# Side-chain replacements in a minibinder against a cupin

The starting design was a 91-residue minibinder set against the strands of a cupin from the Terrabacteria group.

Target sequence: MPPRRPHPGIETRRVDGQGMTLVEYRFDPAARFPVHHHPEEQVSVVTGGSVVFHVDGREVELQAGQMVRVAPHVPHGATAGPAGATMLNVLAPRRRGDVVYD

Starting binder: MKVTIEIYEDENGNKYAIITSDKGTFEMRFKDDSFVIKLGKFSGENNDKKALAALQLVMKVLREINGSPFTEEEVKELVELFLKLIKARKK

No experiments were used: all structures and binding effects were predicted by computation.

The binder's fourth strand paired with the target backbone at Met67 and Arg69. Its first helix covered target Val43, Val45 and Met67, and its second lay across target Val15, Met20 and Leu22. Each mutant carried replacements in the binder and was made from, and compared with, the incumbent, the best design at that point.

## 1. Phe35 to Val, Lys91 to Gln

Phe35 lay against target Arg69 and paired with its backbone; Lys91 made a backbone hydrogen bond to target Met1. The predicted effect was favorable for binding, and both replacements were kept. The backbone bonds survived although position 35 lost its packing, suggesting that the aromatic ring was dispensable.

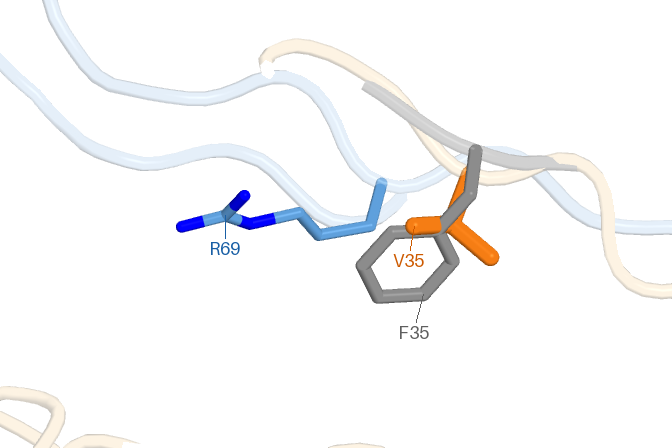
Phe35 to Val beside target Arg69, with the old side chain gray, the new one orange and target residues blue. Only one of the repeated predictions is pictured each time, with dashes for its possible hydrogen bonds; some don't hold up in repeat predictions, and the text doesn't count them.

## 2. Glu77 to Ala, Leu85 to Val, Ala88 to Thr

Glu77 touched target Gly17, Gln18 and Met20; Leu85 met target Arg13, Leu22 and Glu24; Ala88 bonded to target Met1. In silico, affinity declined sharply relative to the incumbent. The mutant could not be placed reliably, so no contacts could explain the loss.

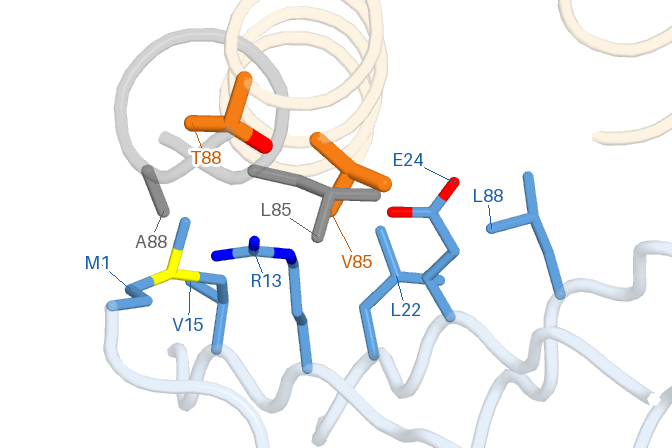
Leu85 to Val and Ala88 to Thr near target Met1, Arg13, Leu22 and Glu24.

## 3. Ser34 to Asn, Lys87 to Glu

Ser34 rested on target Val55, while Lys87 had no stable target partner. With both replaced, the design became a much weaker binder in the model. Asn34 reached target Ala71 and Val74, and binder Asp33 lost Val74, perhaps because the larger amide displaced the neighboring loop.

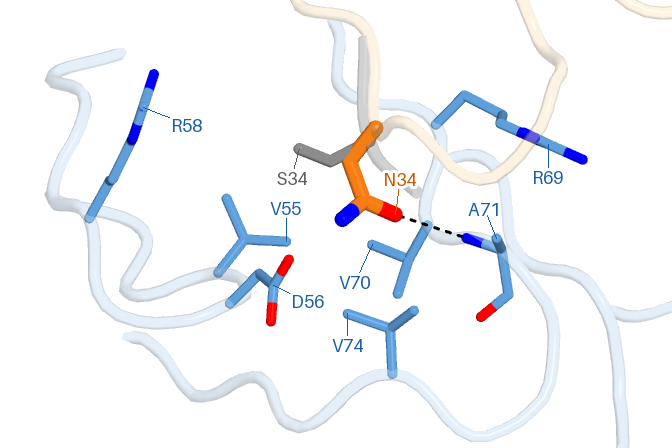
Ser34 to Asn near target Val55, Ala71 and Val74.

## 4. Lys31 to Leu, Asn47 to Val, Phe82 to Met

Lys31 lacked a lasting contact, Asn47 hydrogen-bonded to target Thr47, and Phe82 covered target Leu22 and Leu88. Probably, by the predictions, these replacements left the binder binding more tightly, and all were retained. Leu31 met target Arg58 and Val47 packed against target Thr47, while Met82 only grazed the former partners. Added nonpolar contact may have helped, though no replacement was isolated.

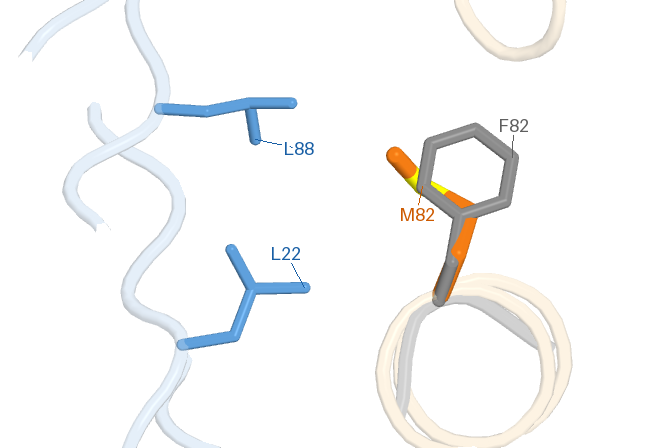
Phe82 to Met beside target Leu22 and Leu88.

## 5. Leu39 to Lys, Leu55 to Met

Both leucines touched target Met67, and Leu55 also met target Val45 and Val90. There was reason to expect much weaker binding from this mutant. Lys39 held no stable contact and Met55 kept only target Val45, which probably left the hydrophobic patch poorly covered.

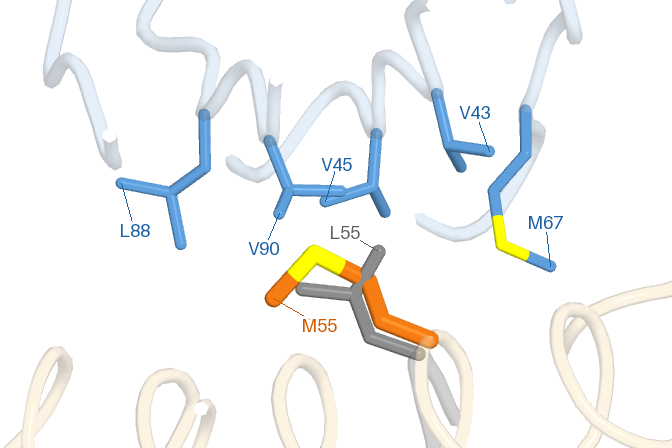
Leu55 to Met near target Val45, Met67 and Val90.

## 6. Val58 to Phe

Val58, in the first helix, rested on target Met67. The computed effect was unfavorable for binding. The ring additionally reached target Val43, Val68 and Arg69, but binder Asp33 lost its backbone bond to target Ala71. The extra bulk may have shifted the paired strands.

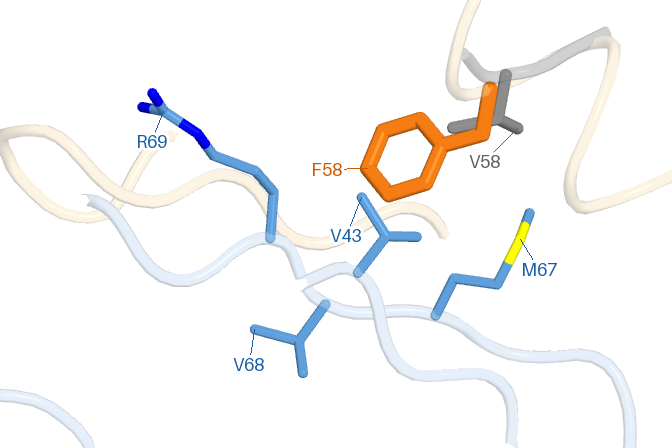
Val58 to Phe among target Val43, Met67, Val68 and Arg69.

## 7. Leu39 to Tyr

Leu39, just beyond the fourth strand, touched target Met67. In silico, affinity improved, and this mutant became the incumbent. Tyr39 kept that contact, and binder Gly40 gained a backbone bond to target Gly65. The ring plausibly settled the loop so that the strand pairing could extend.

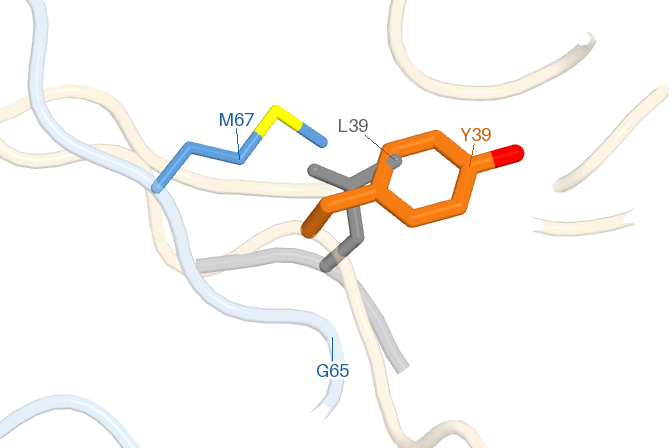
Leu39 to Tyr beside target Gly65 and Met67.

## 8. Val58 to Phe

With Tyr39 in place, Val58 still contacted target Met67. Once phenylalanine was introduced, predicted binding became far weaker. Phe58 added target Val43 and Arg69, but the bond from binder Gly40 to target Gly65 disappeared, consistent with the ring wedging the surfaces apart.

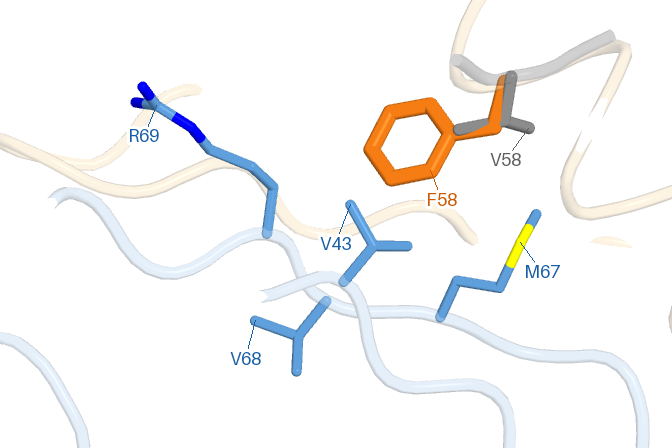
Val58 to Phe near target Val43, Met67 and Arg69.

## 9. Ala54 to Gly, Pro69 to Leu

Ala54 only brushed target Met67, and Pro69 lay against target Glu41. The pair probably left the modelled binder holding more tightly, and both were carried forward. Gly54 remained marginal, while the Leu69 backbone bonded to target Glu41 and binder Asn66 bonded to target Arg69. Removing proline frees a backbone NH, a plausible but unisolated contribution.

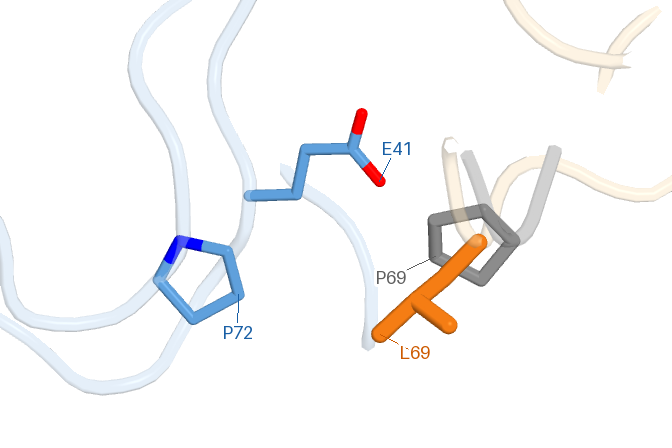
Pro69 to Leu beside target Glu41 and Pro72.

## 10. Ile37 to Val, Glu74 to Asn

Ile37 paired with target Met67 and touched target Val68; Glu74 rested on target Met20. These replacements were expected to make binding much weaker. Asn74 kept its partner, but Val37 lost target Val68 and binder residues 31–33 lost contacts with target Asp56. The contacts did not show which replacement was responsible.

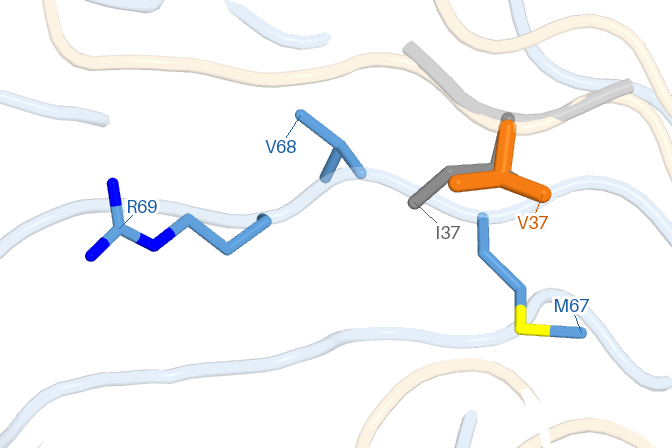
Ile37 to Val beside target Met67, Val68 and Arg69.

## 11. Lys49 to Glu, Lys84 to Glu

Lys49 had no regular target partner, whereas Lys84 touched target Val15 and bonded to the backbone of target Asp16. The predicted effect on binding was unfavorable. Glu49 stayed unengaged, and Glu84 kept the packing but lost the bond. Added negative charge may have suited this acidic target poorly.

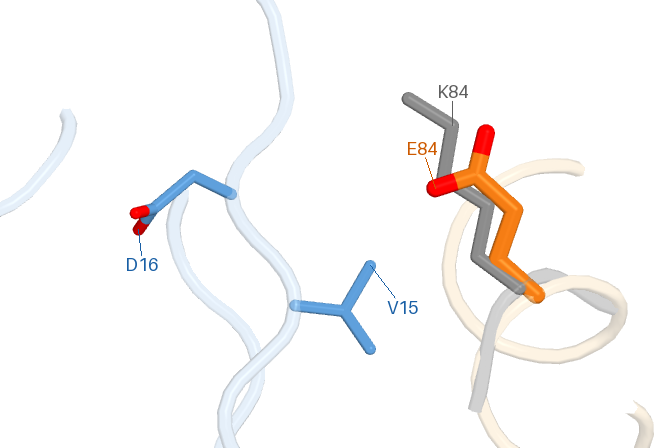
Lys84 to Glu beside target Val15 and Asp16.

## 12. Val58 to Phe

Val58, now one helical turn from Gly54, lay on target Met67. Computed affinity declined relative to the incumbent. Phe58 again reached target Val43 and Arg69 while binder residues 31–33 lost contacts with target Asp56, suggesting that the nearby glycine had not made enough room.

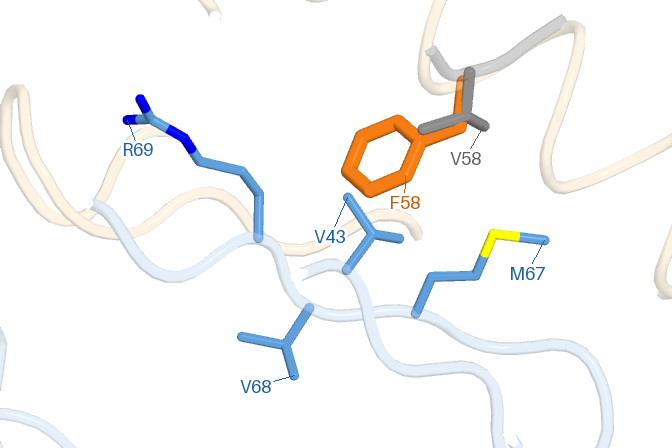
Val58 to Phe with target Val43, Met67 and Arg69.

## 13. Ile37 to Val, Asn66 to Val

Ile37 contacted target Met67 and Val68, and Asn66 hydrogen-bonded to target Arg69. With both replaced, the binder was predicted to be neither tighter nor weaker, and the incumbent stayed. Val37 lost target Val68, while Val66 traded its bond for packing. Valine was evidently tolerable at 37 here, so the loss in mutant 10 may have involved Asn74.

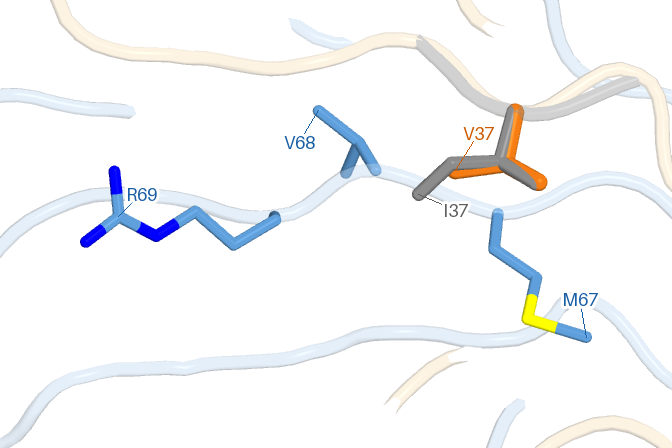
Ile37 to Val near target Met67 and Val68.

## 14. Ser34 to Asn, Lys87 to Glu

Ser34 now hydrogen-bonded to target Asp56 besides touching target Val55; Lys87 still lacked a partner. In the model, the replacements probably left the binder attached far less tightly. Glu87 stayed unengaged, while Asn34 bonded to target Ala71 instead. The preceding loop also lost its bonds to target Asp56, suggesting that serine fitted this turn better.

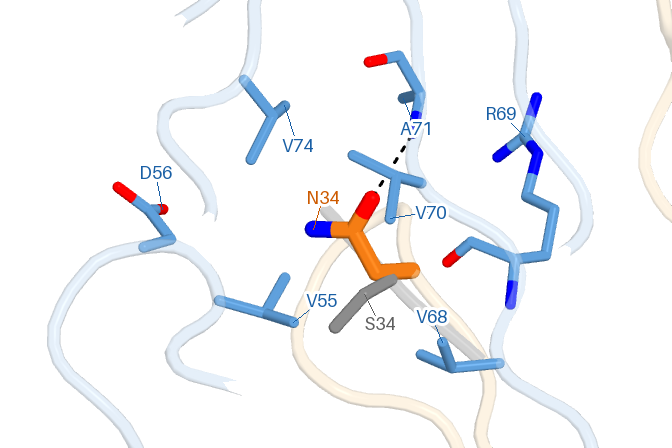
Ser34 to Asn near target Val55, Asp56 and Ala71.

## 15. Ser34 to Asn, Val58 to Phe

Ser34 engaged target Val55 and Asp56, and Val58 touched target Met67. There was reason to expect weaker binding. Asn34 bonded to target Ala71 and Phe58 spread onto target Val43, Val68 and Arg69, but these gains apparently did not offset the lost bonds to target Asp56.

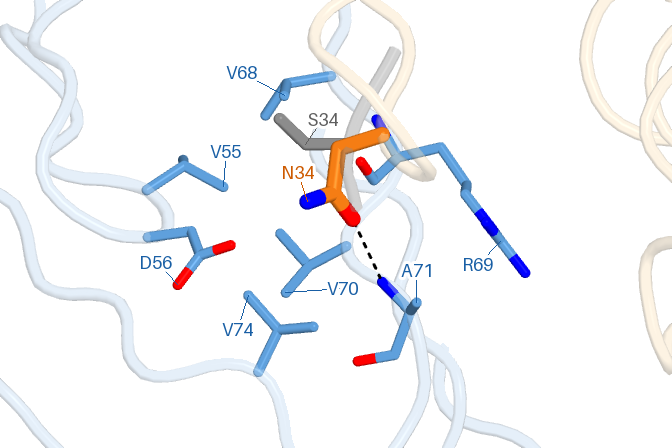
Ser34 to Asn with target Val55, Asp56, Arg69 and Ala71.

## 16. Val58 to Phe, Leu83 to Lys, Lys84 to Glu

Val58 met target Met67, Lys84 met target Val15 and Asp16, and Leu83 had no lasting target contact. The computed effect was strongly unfavorable for binding. Lys83 found no partner and Glu84 lost its hydrogen bond. Phe58 reached target Arg69 while binder Val35 stopped packing there, again suggesting crowding, although the other replacements may have contributed.

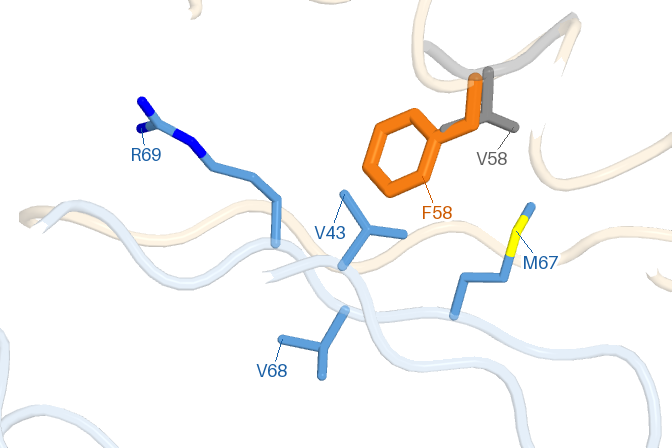
Val58 to Phe beside target Met67, Val68 and Arg69.

## 17. Ile37 to Val, Val58 to Phe

Both original residues touched target Met67, with Ile37 also bonding to its backbone. In silico, affinity fell far below the incumbent's. Val37 lost that bond and met target Val60 instead, while Phe58 covered target Val43 and residues 67–69. Trimming the strand residue apparently did not accommodate the ring.

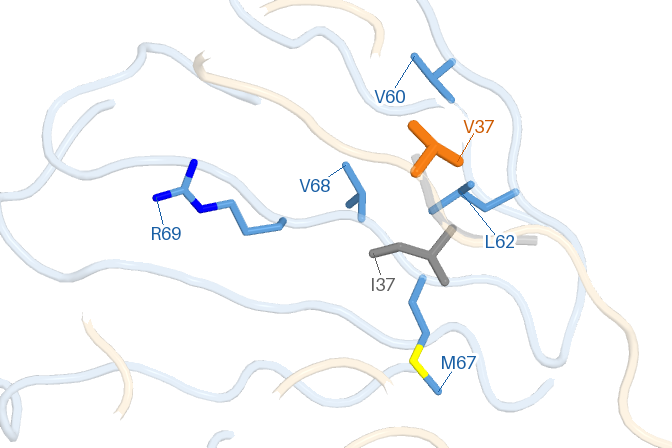
Ile37 to Val near target Val60, Met67 and Val68.

## 18. Lys38 to Pro, Glu74 to Leu

Lys38 lay against target Gln66, and Glu74 against target Met20. Once both were replaced, the design became a much weaker predicted binder. Leu74 added target Gly19, but Pro38 scarcely reached its partner. Proline lacks a backbone NH and suits strands poorly, so it may have distorted the pairing, though it was not tested alone.

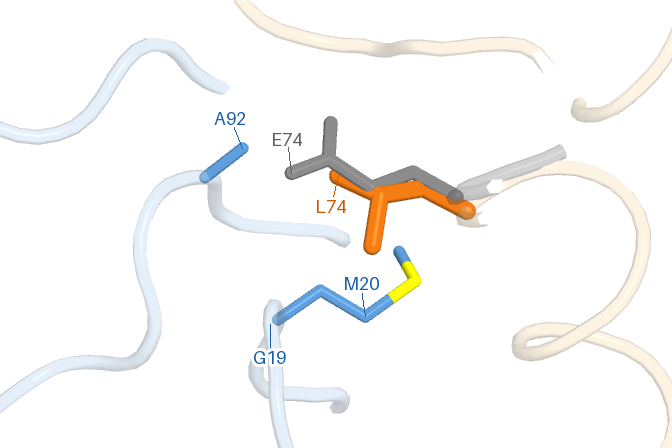
Glu74 to Leu near target Gly19, Met20 and Ala92.

## 19. Lys84 to Glu

Lys84, in the second helix, touched target Val15 and bonded to target Asp16. The replacement probably left modelled binding about as tight, and it was not adopted. Glu84 kept only the packing, so the bond seemed dispensable, and the decline in mutant 11 likely reflected Glu49 or the combined charge reversals.

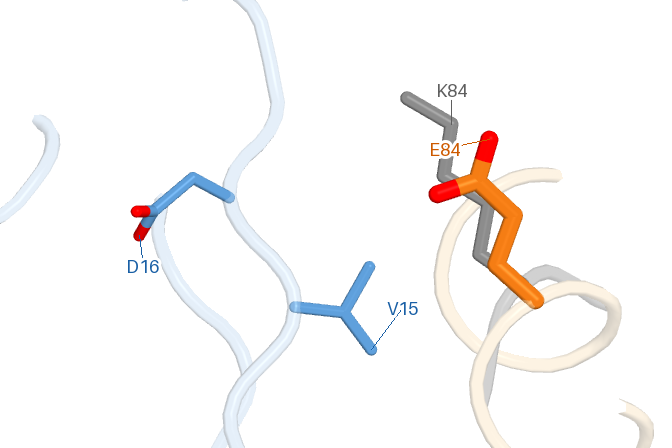
Lys84 to Glu with target Val15 and Asp16.

## The best design and what the target favors

Mutant 9 was the best overall and was predicted to bind far better than the start. It carried Leu31, Val35, Tyr39, Val47, Gly54, Leu69, Met82 and Gln91, and its interface was modelled with confidence.

Final binder: MKVTIEIYEDENGNKYAIITSDKGTFEMRFLDDSVVIKYGKFSGENVDKKALAGLQLVMKVLREINGSLFTEEEVKELVELMLKLIKARKQ

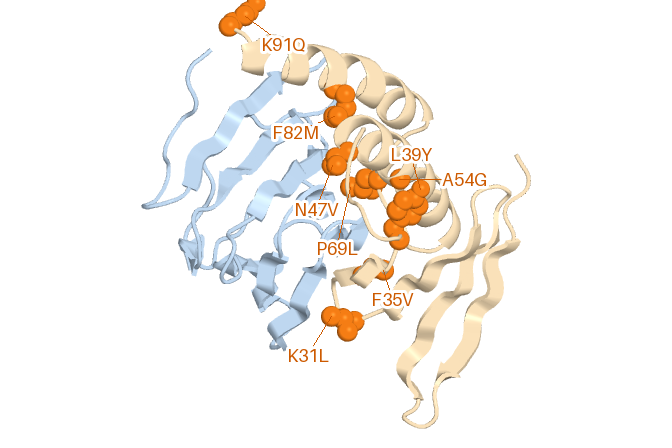
The final complex, with the target pale blue, the binder pale orange and side chains that differ from the start as orange spheres.

The predictions favored backbone pairing between binder residues 33–42 and target residues 64–71. Along that edge, the best binder had a small hydrogen-bonding Ser34 facing target Asp56, strand-forming valines and isoleucine at 35–37, and an aromatic Tyr39 on target Met67, the only improvement traced to a single replacement.

They also favored closely fitted nonpolar cover: binder Leu55 and a compact Val58 over target Val43, Val45, Met67 and Val90, and binder Leu78, Leu81 and Leu85 over target Val15, Met20 and Leu22. Polar contacts bordered this core, from binder Ser68 and the Leu69 backbone to target Glu41, and from binder Arg89 to target Glu24.

The clearest thing to avoid was phenylalanine at binder position 58, which added contacts yet lowered predicted affinity in every background. Asparagine at 34, proline at 38, lysine at 39 with methionine at 55, and shorter side chains at 77 and 85 were also disfavored, though only tested alongside other replacements.